# Questions at the surface of a putative phosphoglycerate mutase

## Which surface does the binder cover?

The target is a putative phosphoglycerate mutase from Gammaproteobacteria; the sequence shown may be one domain of it. The binder, a small three-helix protein, covers a largely greasy, aromatic surface. At its centre are two target helices, carrying Phe83, Val87 and Leu91, and Val105, Phe108, Tyr109 and Leu112. Around them lie a loop with Phe14, another with Glu101, and the chain end with Tyr224 and Tyr225.

Structures and outcomes alike are computer predictions, the outcomes resting on a model's score for the interface; nothing here is measured.

Target sequence: MAQFYLVRHGQASFGTDNYDRLSELGHQQARWLGEYFAERDMGFDALVCGDLVRHRETGAGICEGLGVALPEDIQSGLNEFDFQSLVNAYLAQHPDQVPSEGAPVAAFYKALKTAMKHWRMDTLTGDLPESWQGFSDRVAAARDHIQQQYNDKDRLLIVSSGGAMAMFIKHILGASDEAVVELNLQIRNSSVSHGFFNQKVVRMASFNNVPHLDRPDRFDAITYY

Starting binder sequence: MSDKEELSQAISRFREARENGKLTPQEEFAFFFIEALLSSSNLSEEQKDILLRAFQKLLDSIR

Folding the sequences together gives this model.
């Protein structure tokens, strides 16, 4: 069976006009992952990635650490959903659900999950670029592409984002849509999920590993968004 | 300090804490959500002021 190594992009920038690029730490996470693979003599036959800048930068960082270039297969089905449009639609419909000044972290975290729930349940009425089902379908189509294009001897590096990866995993495991939200909120930057596939089946072997960061000198580099 | 400077300072504090691994998963997602709320055109100026103060208070709590 062919193998996939599904990688979440490195830490993205915060507080800039373009979230769609890596932070300095994000670039370092990607290089460390490539070095980890090189130290284990792991090679890849292709880099399959989403079309976002942070996906491409992560792929480039891993290839730098590996010391090789990989053939690229760009699949926009692996792109993240539009979080800002989701928040805009949520606020337009539920303006009274902005947490108060004294609200704890947990209140904002719960509000985020509630916004995701409304999208999942198709109860947002604002201008959204895609439905939950549309998001689910395009991730499934990207999986189908991978199963059709690659042979039983291929080893793939796949770079994507937390939401799209959670949906990819949901399709593998037959999990609930509710599980997609919970998985997305746990996937670490530059984490690796490993599995096997052929034209008939996709199997999950491991989830959300950061072996390149699981060192005493790198624990501060483990990040979640 | 102006509101613009306060927001810029809060963002710098968050970036430092995030890059140094000082945030829990809940804190990272909550702060990202607050930034998305502050970026929304569907939020009044009063609500933006409330959220900015909330952001600053939460940053003070992470040390």
């Amino acid at each position: 069976m062919a193998q996939f190594y599904l990688v979440r992009h490195g830490q993205a920038s915060f507080g800039t006009d373009n979230y769609d690029r890596l932070s300095e730490l994000g670039h370092q996470q990607a290089r460390w992952l490539g070095e980890y693979f090189a130290e284990r003599d792991m090679g890849f036959d292709a880099l399959v990635c989403g079309d976002l800048v942070r996906h491409r930068e992560t792929g480039a960082g891993i290839c730098e650490g590996l010391g090789v270039a990989l053939p690229e297969d760009i699949q926009s089905g692996l792109n993240e959903f539009d979080f800002q449009s989701l928040v805009n639609a949520y606020l337009a419909q539920h303006p009274d659900q902005v947490p108060s000044e004294g609200a704890p972290v947990a209140a904002f975290y719960k509000a985020l999950k509630t916004a995701m729930k409304h999208w999942r349940m198709d109860t947002l009425t604002g201008d959204l670029p895609e439905s939950w089902q549309g998001f689910s379908d395009r991730v499934a189509a990207a999986r189908d592409h991978i199963q059709q294009q690659y042979n039983d001897k291929d080893r793939l590096l796949i770079v994507s984002s937390g939401g799209a990866m959670a949906m990819f995993i949901k399709h593998i495991l037959g999990a609930s849509d509710e599980a997609v939200v919970e998985l997305n909120l746990q996937i670490r930057n530059s984490s690796v999920s490993h599995g096997f596939f052929n034209q008939k089946v996709v199997r999950m072997a491991s989830f959300n590993n950061v072996p390149h960061l699981d060192r005493p000198d790198r624990f501060d580099a483990i990040t979640y968004y | 300090m102006s509101d613009k400077e306060e927001l810029s300072q809060a963002i710098s504090r968050f970036r430092e804490a995030r890059e140094n691994g000082k945030l829990t998963p809940q804190e990272e997602f909550a702060f990202f959500f607050i930034e998305a709320l502050l970026s929304s055109s569907n939020l009044s100026e009063e609500q933006k002021d409330i959220l900015l103060r909330a952001f600053q208070k939460l940053l003070d709590s992470i040390r």

In the starting model, the binder's middle helix fills the groove with Phe33 and Leu37, while its third helix brings Leu58 to Phe108 and basic residues to Glu101.

## Phe33→Leu and Leu58→Arg

What happens when the middle helix swaps an aromatic ring for leucine, and the third helix swaps leucine for arginine?

Result: This design ranks far lower, so the start remains the running best. Phe33 had packed against the target's Phe83, Val87, Tyr90, Ala111 and Leu112, and Leu58 against Pro104, Val105 and Phe108. The model places neither replacement with confidence. A charge at 58 probably suits that nonpolar patch badly, but the two effects cannot be separated.

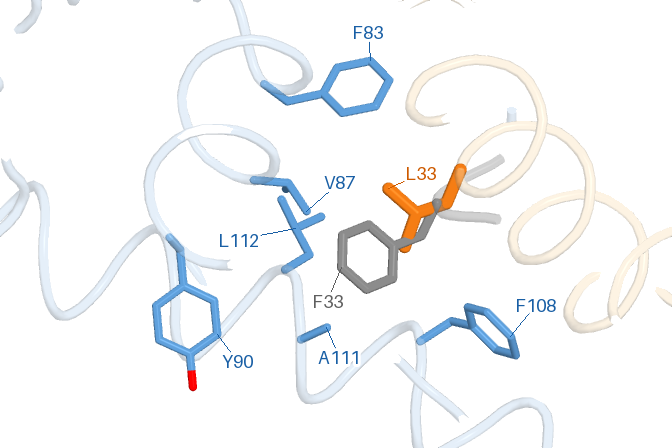
Phe33→Leu near the target's Phe83, Val87, Tyr90, Phe108, Ala111 and Leu112; old side chain gray, new one orange, target residues blue. Each close-up shows one of several predicted models, with close polar atoms joined by dashes; the text counts only contacts that most of the models share.

## Asn20→Arg and Glu35→Ala

Can a longer, charged residue at the end of helix 1 and a small one on helix 2 improve the edge?

Result: Predicted binding is reduced, and the start is kept. Asn20 had only grazed the target's Asp220, and Arg20 finds no lasting partner. Ala35 still rests on the target's Phe14, as Glu35 did. Nearby, binder Gly21 loses its backbone hydrogen bond with Asp220, which may contribute; the changed residues' own contacts explain little.

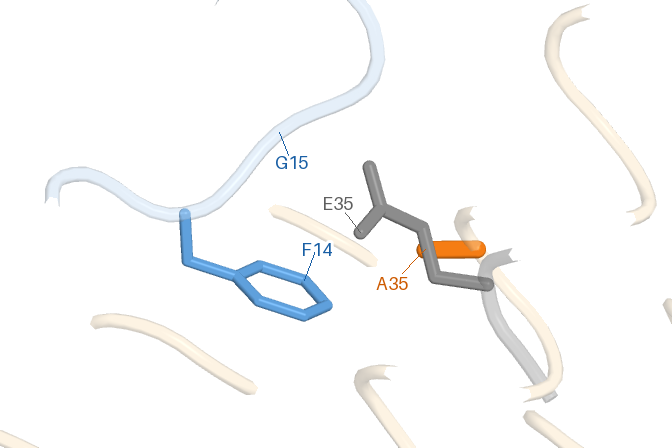
Glu35→Ala beside the target's Phe14 and Gly15.

## Ile34→Val and Gln47→Asn

Do two modest trims, one greasy on helix 2 and one polar on helix 3, leave the interface intact?

Result: No; the pair ranks far lower and is dropped. Val34 still packs on the target's Phe108. At 47, the glutamine side chain had hydrogen-bonded to the backbone of Pro95, whereas asparagine rests on Val98 instead. The shorter side chain may cost that bond, though the share of each change is unknown.

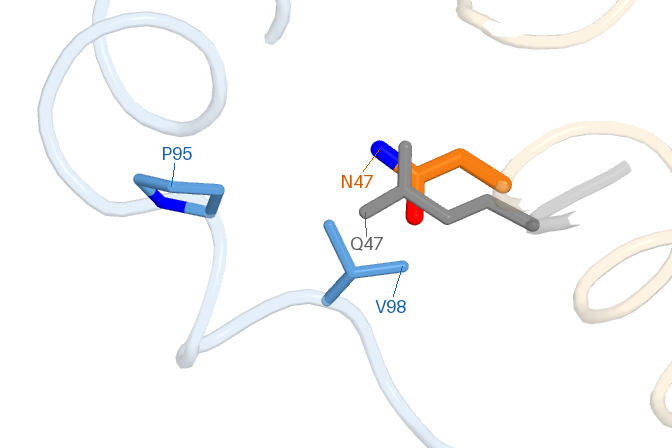
Gln47→Asn beside the target's Pro95 and Val98.

## Glu28→Ser

What if a glutamate on helix 2, facing the target's chain end, becomes a small serine?

Result: Predicted affinity increases, and this design becomes the running best. Glu28 had packed on Thr223 and Tyr224 and hydrogen-bonded through its side chain to the backbone of Tyr224 and Tyr225; Ser28 keeps only the packing on Tyr224. Those losses do not explain the gain. Elsewhere, binder Phe14 now reaches Tyr225 and Arg18 gains contacts with Gln11 and the target's Phe14, which may compensate.

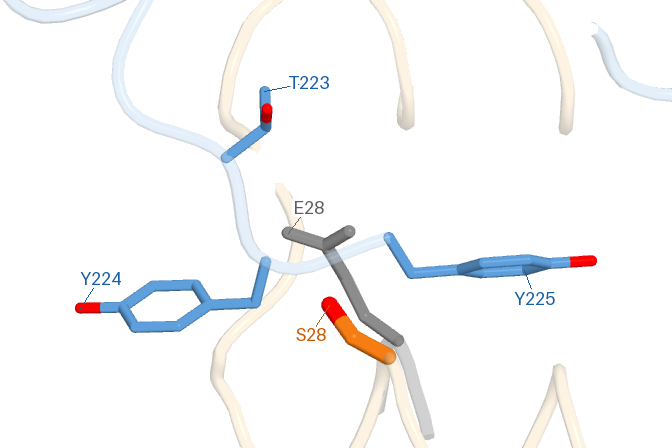
Glu28→Ser beside the target's Thr223, Tyr224 and Tyr225.

## Gln26→Glu

Can helix 2 carry a negative charge at 26, in place of a neutral side chain of similar size?

Result: In this background the change is expected to reduce affinity, and it is not kept. Gln26 had packed on the target's Tyr109; Glu26 leans on Leu185 instead. A charge against a greasy leucine is a plausible cost. Binder Phe14 and Glu35 also lose contacts with Tyr225.

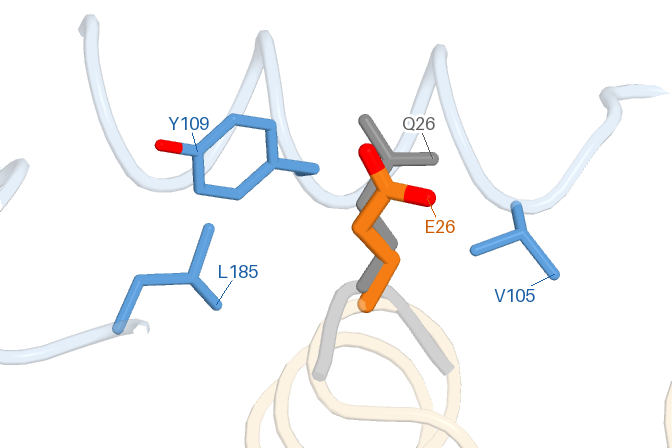
Gln26→Glu near the target's Val105, Tyr109 and Leu185.

## Leu37→Ile

Leucine and isoleucine are equally greasy and equal in size, so does the branching matter at 37?

Result: Apparently a great deal: the design is predicted to bind much more weakly, and the running best stands. Leu37 had packed on both Val87 and Leu91 of the target, while Ile37 keeps only Leu91. Since greasiness hardly differs, the likely problem is the fit of the branched side chain.

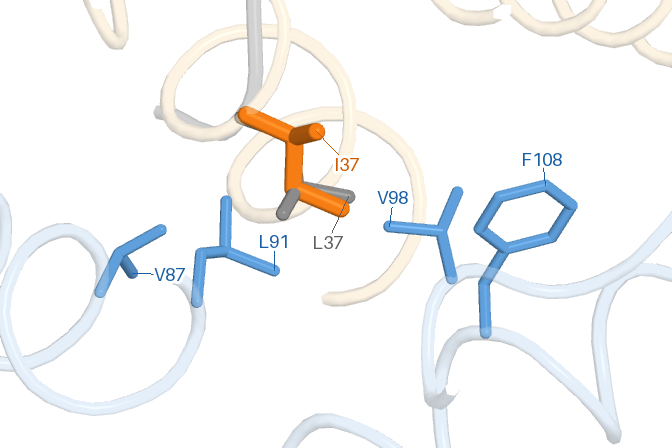
Leu37→Ile near the target's Val87, Leu91, Val98 and Phe108.

## Pro25→Gly and Lys57→Arg

What follows from removing a proline side chain at the start of helix 2 while exchanging one basic residue for another on helix 3?

Result: The pair ranks higher and becomes the running best. Gly25 merely brushes Tyr224, where Pro25 had packed. Lys57 had formed a salt bridge with the target's Glu101; the Arg57 side chain hydrogen-bonds to the backbone of Glu101 and Ala103 and packs on Gly102. Arginine's greater capacity for hydrogen bonds may help, but neither change is tested alone.

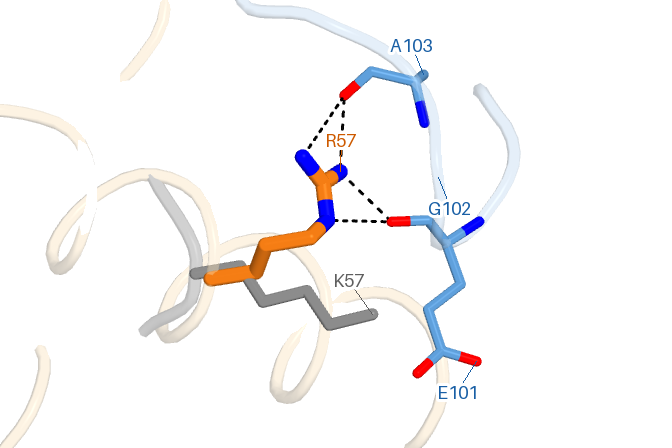
Lys57→Arg beside the target's Glu101, Gly102 and Ala103.

## Ile50→Ala and Leu58→Glu

Can helix 3 lose bulk at 50 and take a negative charge at 58?

Result: Predicted affinity decreases sharply, and the design is set aside. Ile50 had packed on Glu101, and Leu58 on Pro104, Val105 and Phe108, but neither new side chain has a dependable modelled position. As with arginine at 58, a charge probably clashes with the nonpolar surroundings; how much Ala50 adds is unclear.

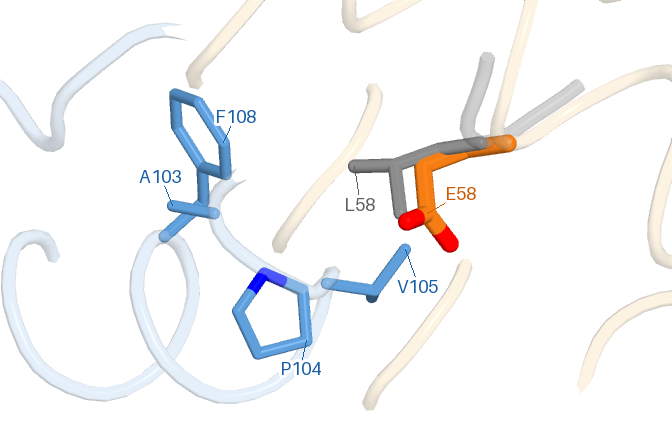
Leu58→Glu near the target's Ala103, Pro104, Val105 and Phe108.

## Leu58→Val

If 58 stays greasy but becomes smaller, does the contact survive?

Result: Only in part, and this single change ranks far lower, leaving the running best in place. Val58 touches Val105 but no longer reaches Pro104 or Phe108. The shorter side chain probably fills the patch too poorly.

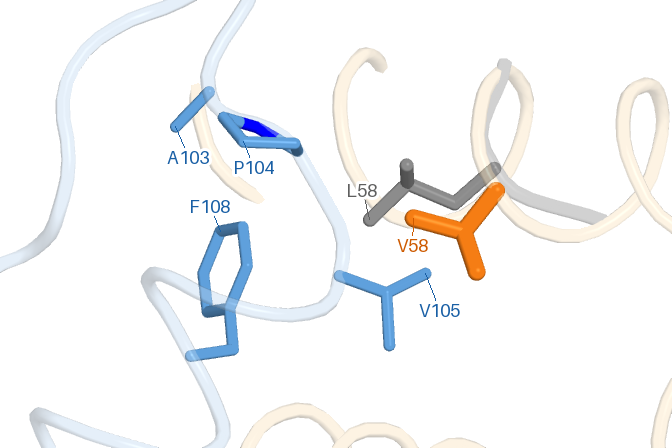
Leu58→Val near the target's Ala103, Pro104, Val105 and Phe108.

## Ser8→Glu, Arg15→Glu and Arg18→Gln

How does helix 1 fare with two added glutamates and one arginine made neutral?

Result: Predicted binding is essentially unchanged, so the running best is retained. Residue 8 touches nothing steadily before or after, and 15 only skims the target's loop. Gln18 gives up Arg18's hydrogen bonds to Gln11 and Ala12 but packs on Thr223 and Tyr225. Binder Glu35 gains a side-chain hydrogen bond to the backbone of Thr16, which may offset some of the loss.

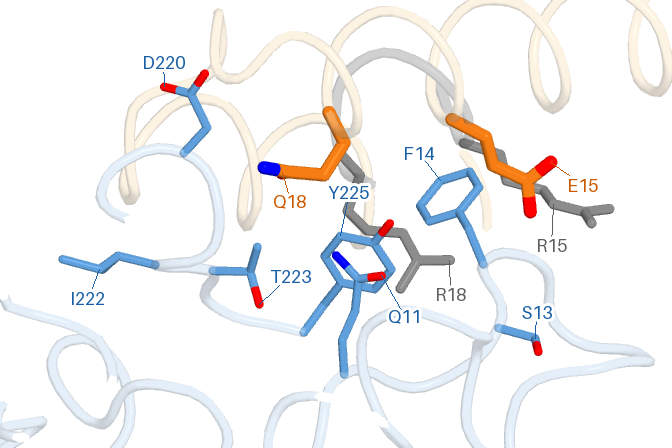
Arg18→Gln and Arg15→Glu near the target's Gln11, Ser13, Phe14, Asp220, Ile222, Thr223 and Tyr225.

## Thr24→Trp and Gln26→Leu

Would more greasy bulk around the start of helix 2 grip the aromatic surface better?

Result: The model says otherwise: the pair ranks far lower and is rejected. Trp24 grazes Tyr224 no more firmly than Thr24 did, and Leu26 still packs on Tyr109. Binder Glu27 and Ala30 lose their contacts with Val105 and Phe108, but the contacts do not account for so large a drop.

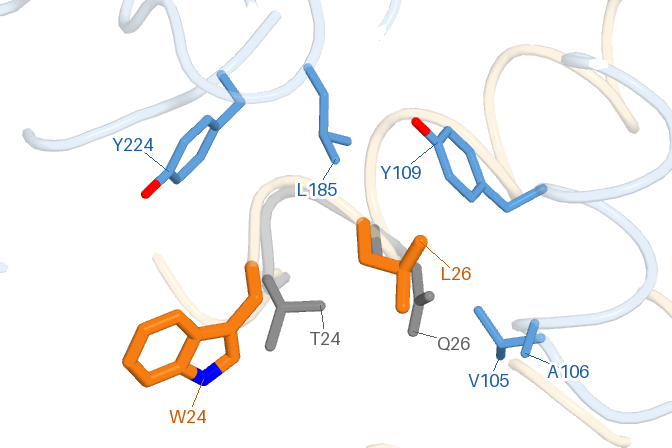
Gln26→Leu and Thr24→Trp near the target's Val105, Ala106, Tyr109, Leu185 and Tyr224.

## Arg18→Gln and Gln26→Glu

What do these two changes do together, now that 25 is glycine and 57 is arginine?

Result: Predicted affinity holds steady, and the running best is not replaced. Gln18 keeps packing on Tyr225 but loses the hydrogen bonds to Gln11 and Ala12. Glu26 packs on Val105 and Tyr109 this time, rather than on Leu185. The better placement may soften the cost of its charge.

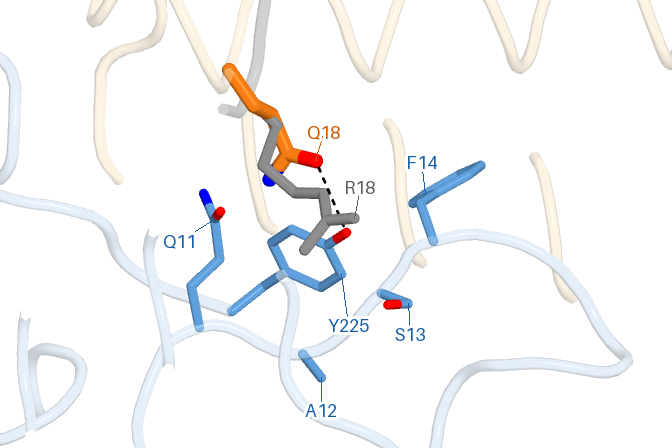
Arg18→Gln near the target's Gln11, Ala12, Ser13, Phe14 and Tyr225.

## Gln26→Glu and Phe32→Gly

Can Glu26 be paired with the loss of a whole aromatic ring at 32?

Result: This design is predicted to bind more tightly and becomes the running best. Glu26 again packs on Val105 and Tyr109. Gly32 barely meets Phe83 and Tyr225, where Phe32 had packed. Binder Phe31 gains Val105, and Gly21 regains its backbone hydrogen bond with Asp220. These gains may help, but the contacts do not show which change matters.

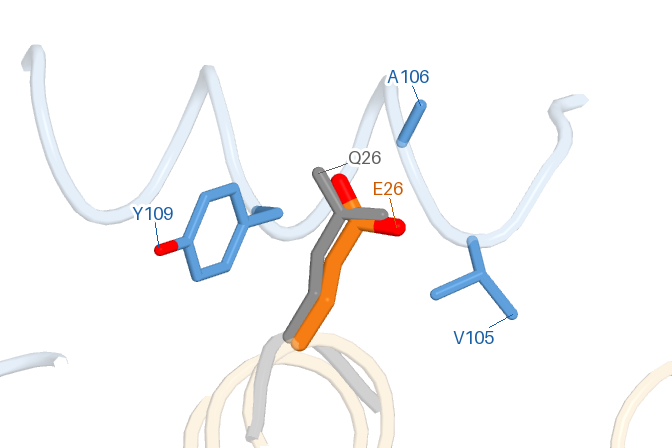
Gln26→Glu beside the target's Val105, Ala106 and Tyr109.

## Phe31→Leu, Leu37→Thr and Arg57→Ile

What if an aromatic, a greasy and a basic contact residue all change at once?

Result: The design ranks far lower, and the running best survives. Phe31 had packed on Val105, Leu37 on Val87 and Leu91, and Arg57 had bonded to the backbone of Glu101 and Ala103. None of the three replacements settles into a reliable modelled position. Isoleucine's side chain cannot form hydrogen bonds, a probable loss at 57, but the blame cannot be divided.

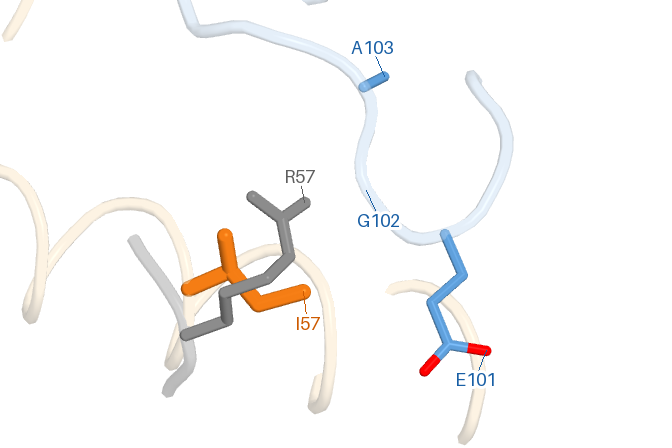
Arg57→Ile beside the target's Glu101, Gly102 and Ala103.

## Arg18→Asn, Phe29→His and Glu35→Lys

Can three polar or charged replacements serve an interface built around aromatics?

Result: Together they are expected to enhance affinity, and the design becomes the running best. Arg18's side-chain hydrogen bonds to the target backbone disappear, though the backbone of Asn18 bonds to Gln11. His29 keeps Tyr109 and Leu185, loses Leu112 and Tyr225, and adds a side-chain hydrogen bond to the backbone of Leu185. Lys35 packs on the target's Phe14 and bonds to the backbone of Gly15. These new polar contacts may explain the gain, with no single change credited.

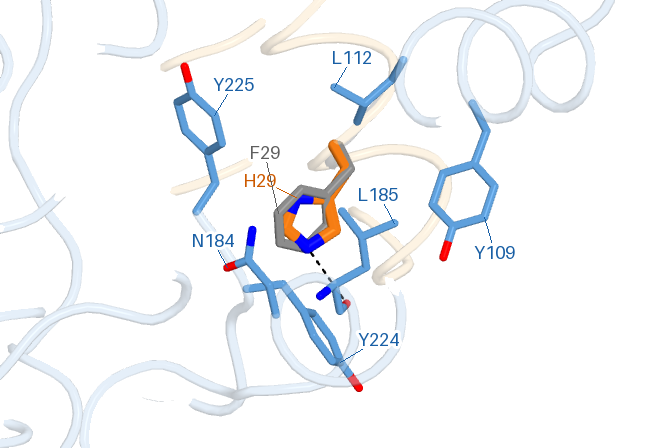
Phe29→His near the target's Tyr109, Leu112, Asn184, Leu185, Tyr224 and Tyr225.

## Which design stands at the end?

The overall best is this latest design, which ranks far higher than the start. It carries Arg18→Asn, Pro25→Gly, Gln26→Glu, Glu28→Ser, Phe29→His, Phe32→Gly, Glu35→Lys and Lys57→Arg.

Final binder sequence: MSDKEELSQAISRFREANENGKLTGEESHAFGFIKALLSSSNLSEEQKDILLRAFQRLLDSIR

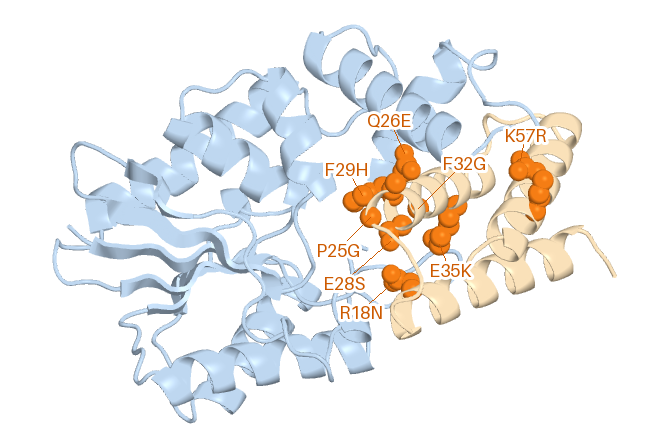
The whole final complex, target pale blue and binder pale orange, with side chains that differ from the start as orange spheres.

## What does this target want from a binder?

The predictions favor a greasy core that is left alone. Leucine at 37 and 58 is the clearest case: even isoleucine at 37 or valine at 58 costs a great deal, and charges at 58 appear only in poorly ranked designs. Phe33, Ile34 and Ile50 also look worth keeping, though each is tested only alongside another change.

Around that core, polar side chains that reach the target's backbone look useful: arginine at 57, and perhaps histidine at 29, lysine at 35 and glutamine at 47. All of these were tested in combinations, so their separate worth is uncertain.

Bulk at the rim is not always needed. Serine at 28 is favored on its own, and glycine at 25 and 32 is tolerated within improved designs. Position 26 depends on context, since glutamate there ranks lower alone in an earlier background but sits in the final design. The predictions advise against trimming or charging the core, and against assuming that extra greasy bulk at the edge will help.